# Shaping a nanobody against TusA

The target was the sulfur carrier protein TusA from Escherichia coli O157:H7.

Target sequence: MTDLFSSPDHTLDALGLRCPEPVMMVRKTVRNMQPGETLLIIADDPATTRDIPGFCTFMEHELVAKETDGLPYRYLIRKGG

Starting nanobody, numbered sequentially along the chain: DVQLVESGGGLVQPGGSLRLSCAASGFTSSINYMGWFRQAPGKEREFIGAILLRIDLIFYAVSVKGRFTISRDNSKNTLYLQMNSLRPEDTAVYYCAAGPGTLSRRPEFYDYWGQGTLVTVSS

Predicted starting complex, target first:
Amino acid sequence: MTDLFSSPDHTLDALGLRCPEPVMMVRKTVRNMQPGETLLIIADDPATTRDIPGFCTFMEHELVAKETDGLPYRYLIRKGG
Amino acid sequence: DVQLVESGGGLVQPGGSLRLSCAASGFTSSINYMGWFRQAPGKEREFIGAILLRIDLIFYAVSVKGRFTISRDNSKNTLYLQMNSLRPEDTAVYYCAAGPGTLSRRPEFYDYWGQGTLVTVSS
């Protein structure tokens, strides 16, 4: 498997949203996921480059992949247990 | 509210093709994604695929990837499912679904549902 972003369980469109809204929506979405499921997050707020990895660390979720070297930013996270 | 109406179901032989349509009406500006599910007798509702409408990003279930294609008519709020190389296992009621929140493989994330259209693939 070489395309990590092709088969997420959930996808959140956070384009146009600015801090703190992207992370708030990620938190809300993750609450309704089952452990082990993945969430693809699509965003364009530069704050998400710090906030989403920070959310994963704090909540013990996995940041599986990210692409932030151009817009839109893409994050794949997996709900921890 | 949003209303979804599916059409295009019917009886088809294995190896055949069908195209399903889902027309969305009502307060469609509240919809961020649309998708297709199916339910065979005695089974749980199964994700087929969905599209994130803002950027036309499409996801498919592994079971249909390469055989089914999702497309839409941007001007008419209509979602299509082109089903090719149909197999008896594809027999199911096909549902169109939509929602304002998160695009998901899980049906409980979708707020709006059509009534379904029956596809029968007869061997």

Nothing was measured in a laboratory: every structure and every effect was a computed prediction.

## CDR1 and the start of CDR3

The first trial combined T28I and S29F in the binder's CDR1 with P100I in CDR3. None of the original residues touched the target consistently. Predicted binding placed the variant above the starting design. The new side chains made no lasting contact either, although binder L52 now reached target T11. The contacts did little to explain the gain, and no single substitution could be credited. All three entered the template, the best design so far, on which each trial was built.

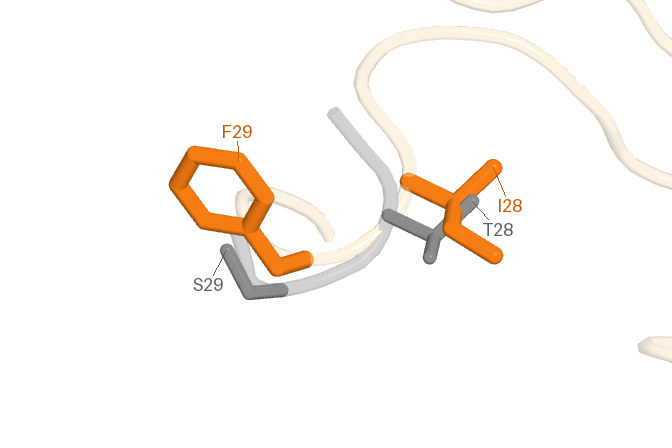
T28I and S29F, with old side chains gray and new ones orange; target residues, blue in other close-ups, are too distant to appear. Dashes in these pictures mark polar contacts in a single prediction; only those that persist from model to model count as bonds in the text.

## CDR2 and target D13

The second trial made R54E in CDR2. The arginine had formed a salt bridge with target D13, and both lay against target L15 and hydrogen-bonded to its backbone. As a variant of the template, R54E was predicted to be a far weaker binder. The glutamate put a negative charge beside D13, probably turning attraction into repulsion, and the template kept R54.

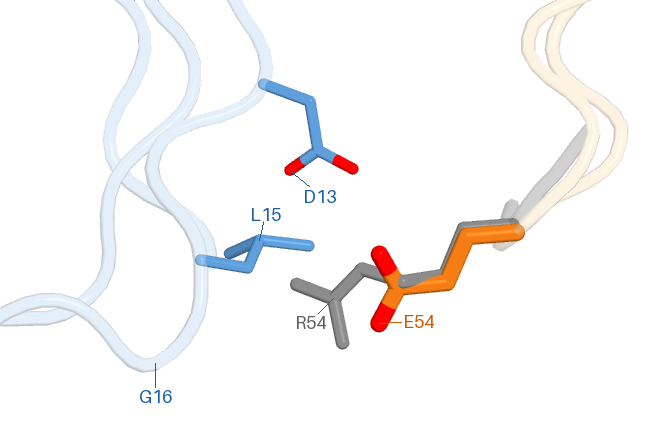
R54E beside target D13, L15 and G16.

The third trial, R54V, replaced the same partner of D13 and L15 with a small, uncharged side chain. This yielded a much looser binder in the model and was dropped. Valine only grazed D13. Since no like charge was involved here, the two trials together suggested that arginine's own salt bridge, hydrogen bond and reach mattered.

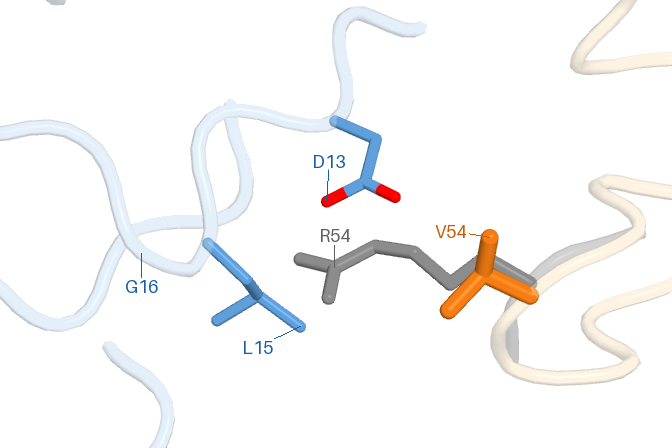
R54V beside target D13, L15 and G16.

## CDR3 along the target strand

The fourth trial combined T102Y, R105Y and R106H. Binder T102 had rested against target H10, T11 and T29, hydrogen-bonding to the last. R105 had held target D9 through a backbone hydrogen bond and a salt bridge, while R106 touched target Q34 and paired with E37. The variant was predicted to engage TusA far less strongly than the template, which was retained. Its position on the target was too uncertain to read contacts from. Crowding at 102 or the loss of the salt bridges could each have been responsible.

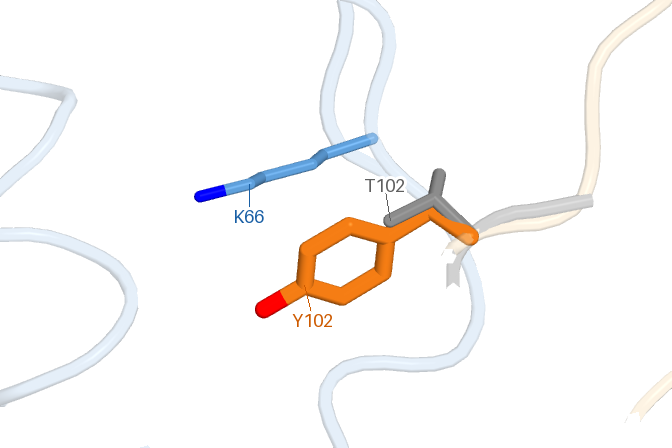
T102Y with target K66, the old binder laid onto the new pose.

The fifth trial made I31L, T102V and E108D. Of the old residues, only T102 had steady target contacts, with H10, T11 and T29. The variant probably bound better, according to the prediction, and all three substitutions joined the template. Valine gave up the hydrogen bond but kept those neighbours and added target L12, while L31 and D108 stayed off the interface. Valine resembles threonine with a methyl in place of the hydroxyl, so the site may have preferred a compact nonpolar group, though T102V was never tested alone.

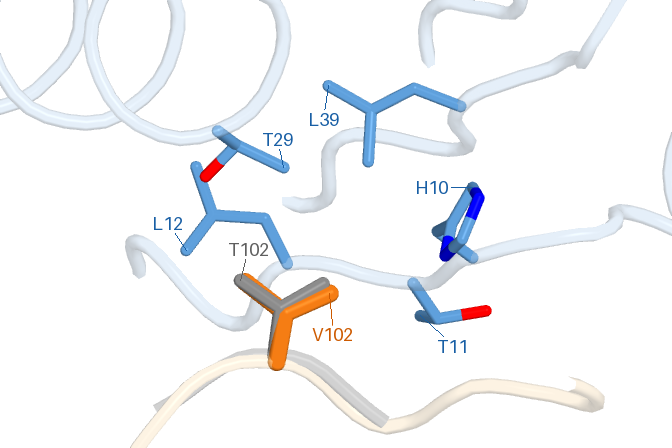
T102V among target H10, T11, L12, T29 and L39.

The sixth trial, L103M, changed a residue whose backbone was hydrogen-bonded to that of target T11. Predicted affinity was roughly retained, and the template kept leucine. Methionine preserved the bond and also leaned on T11, but nearby contacts slipped, including binder V102 against target L12. A flexible hydrophobic side chain of similar size seemed tolerable here.

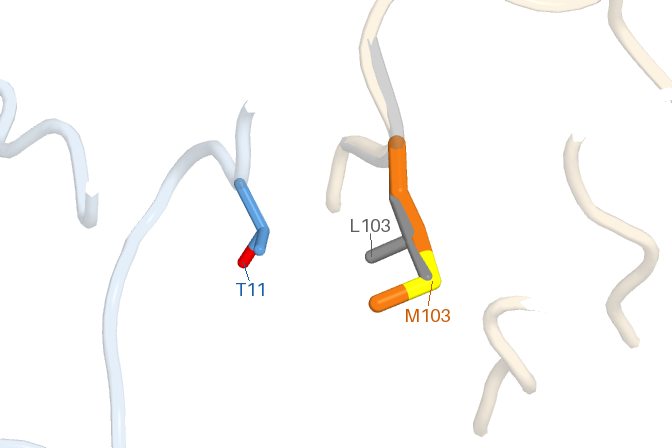
L103M next to target T11.

## CDR2 and CDR3 across the target sheet

The seventh trial made I55L in CDR2, where isoleucine had touched target L15. The calculation placed it about level with the template, and it was not carried forward. Leucine kept L15 and also reached target I42. Either isomer apparently suited this hydrophobic patch, a reminder that an added contact need not improve a design.

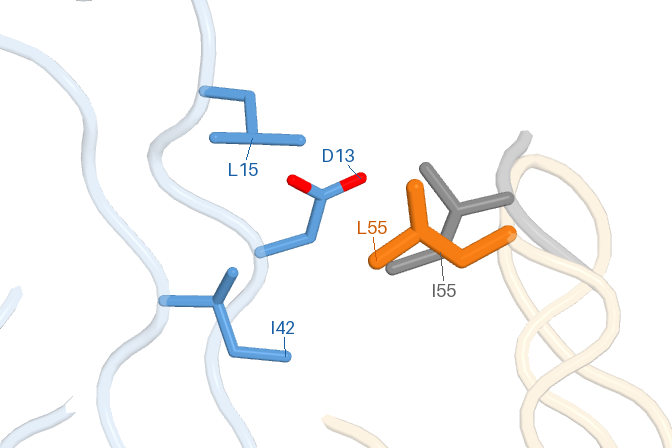
I55L near target D13, L15 and I42.

The eighth trial, L103N, returned to the backbone partner of target T11. This variant was modelled as a far weaker binder and was set aside. The backbone bond survived, but binder F59 lost target T11 and L40, and V102 lost target H10. Leucine may therefore have helped position neighbouring binder residues, a job that methionine could do and the polar asparagine could not.

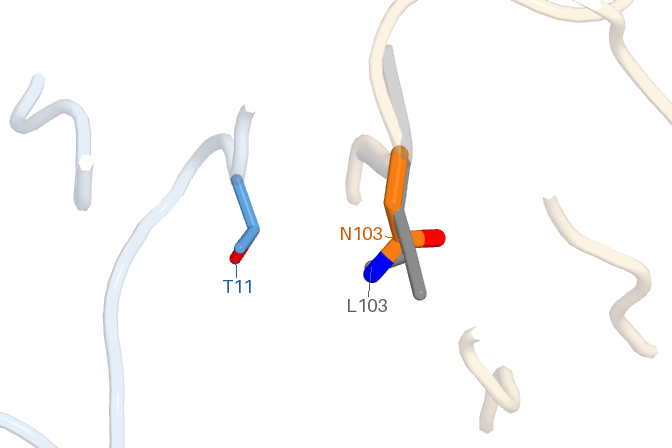
L103N next to target T11.

The ninth trial combined I55L, F59T and S104H. Binder I55 had touched target L15, F59 had covered P8, T11 and L40, and S104 had sat against H10 and hydrogen-bonded to it. The substitutions yielded a much looser predicted binder, leaving the template unchanged. No reliable binding arrangement emerged. Because I55L alone had been neutral, suspicion fell on losing the ring at 59, adding bulk at 104, or both.

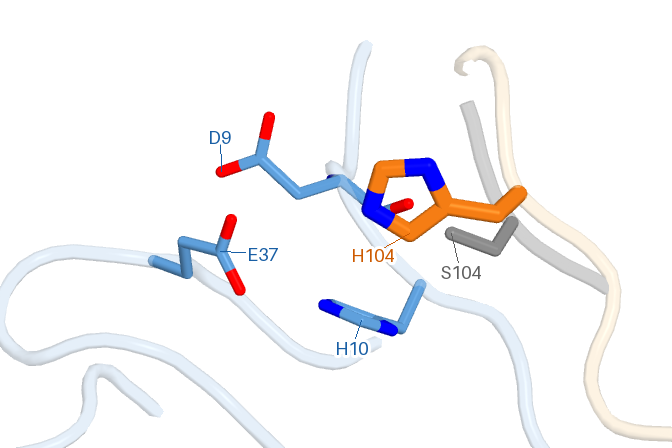
S104H with target D9, H10 and E37.

The tenth trial joined two reversions, L31I and V102T, with L103F. Binder L31 had no steady partner, V102 had nestled among target H10, T11, L12 and T29, and L103 had paired with the T11 backbone. The variant was computed to engage the target far less strongly than the template and was discarded. Threonine regained its hydrogen bond to T29 but lacked the H10 and T11 contacts, while phenylalanine kept the backbone bond and touched T11. The ring may have shifted the loop, but its effect could not be separated from the reversions.

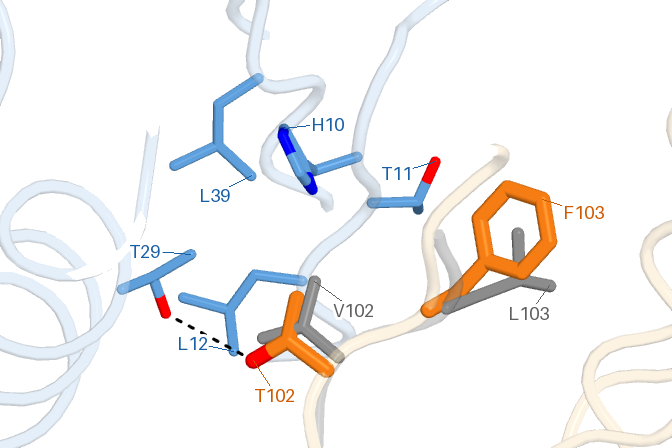
V102T and L103F among target H10, T11, L12, T29 and L39.

The eleventh trial, F59N, replaced only the ring that lay across target P8, T11 and L40. The variant was expected to bind worse, so F59 stayed. Asparagine hydrogen-bonded to the P8 backbone, but the ring's packing vanished, and binder V102 lost target H10 and T11. A polar bond apparently could not make up for broad nonpolar coverage.

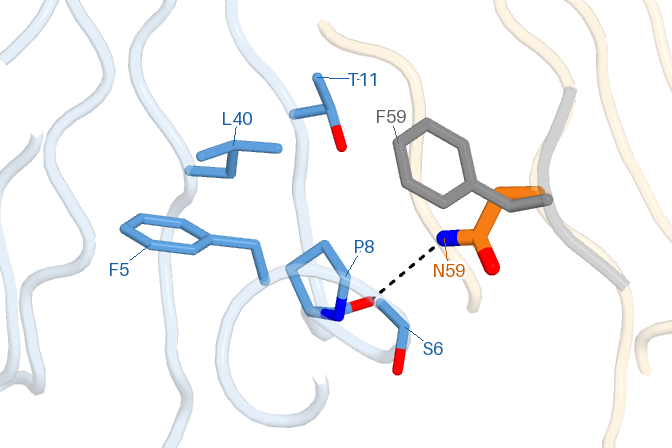
F59N with target F5, S6, P8, T11 and L40.

The twelfth trial, L57G, removed a CDR2 side chain that had only brushed target I42. Predicted affinity diminished, and the template kept L57. Glycine made no consistent target contact. So small a loss hardly explained the result, and glycine may also have made the loop too flexible.

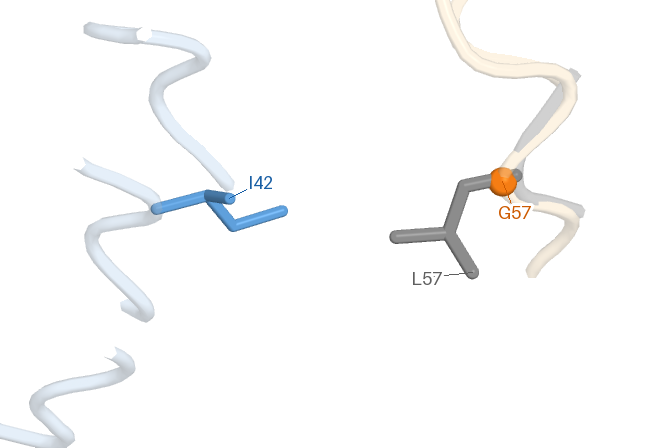
L57G near target I42.

## CDR3 around target H10 and the helix

The thirteenth trial, S104Y, changed the serine that was tucked against target H10 and hydrogen-bonded to it. The prediction placed the variant far below the template, and it was dropped. The binder could no longer be positioned with confidence. As with histidine in the ninth trial, a ring may have been too large for the space serine occupied.

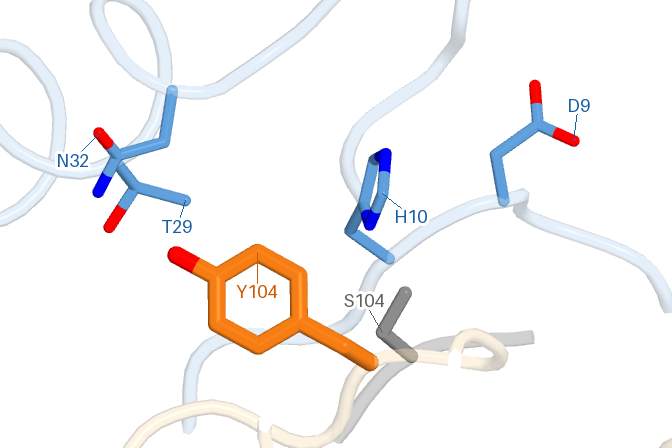
S104Y with target D9, H10, T29 and N32.

The fourteenth trial, F109W, enlarged a ring that had rested on target H10 and N32. The variant was predicted to be a stronger binder and became the template. Tryptophan kept both contacts and extended to target T29 and M33, while binder S104 lost its packing against H10 but held its hydrogen bond. The broader indole probably covered the surface between strand and helix more completely.

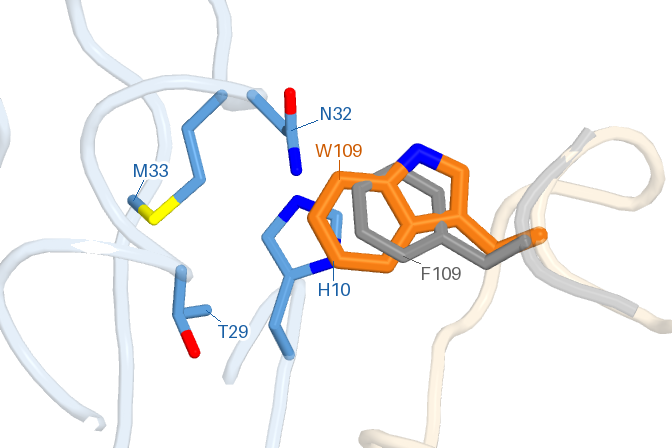
F109W with target H10, T29, N32 and M33.

## The whole interface

The best design carried T28I, S29F, I31L, P100I, T102V, E108D and F109W. Its predicted binding was far better than that of the starting nanobody, and its interface was modelled with confidence.

Final sequence: DVQLVESGGGLVQPGGSLRLSCAASGFIFSLNYMGWFRQAPGKEREFIGAILLRIDLIFYAVSVKGRFTISRDNSKNTLYLQMNSLRPEDTAVYYCAAGIGVLSRRPDWYDYWGQGTLVTVSS

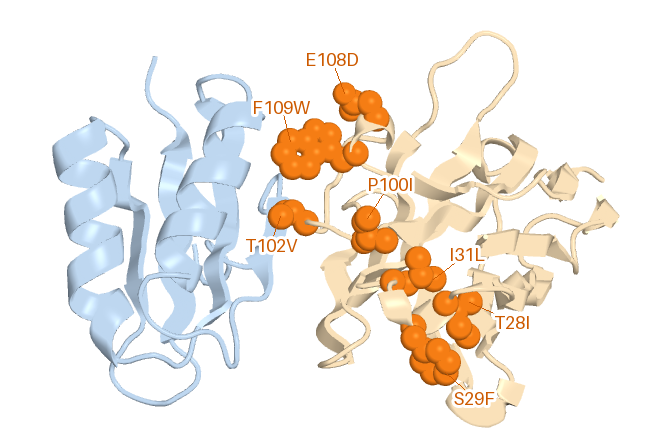
The final complex, with TusA pale blue, the binder pale orange and side chains that differ from the start as orange spheres.

The predictions favored a CDR3 whose backbone paired with target D9 and T11. Around that pairing they favored a compact residue at binder position 102, probably valine, leucine or methionine at 103, a small serine at 104, and tryptophan at 109 reaching toward the helix. Binder R105 and R106 faced the acidic target residues D9 and E37, although neither was tested alone.

In CDR2, they favored arginine at 54 opposite target D13, isoleucine or leucine at 55, leucine over glycine at 57, and phenylalanine at 59 across target P8, T11 and L40. They argued against an acidic or short nonpolar residue at 54, asparagine in place of the hydrophobic residues at 59 and 103, and a bulky ring at 104. Rings at 102 and 103 were also suspect, but were tried only alongside other substitutions.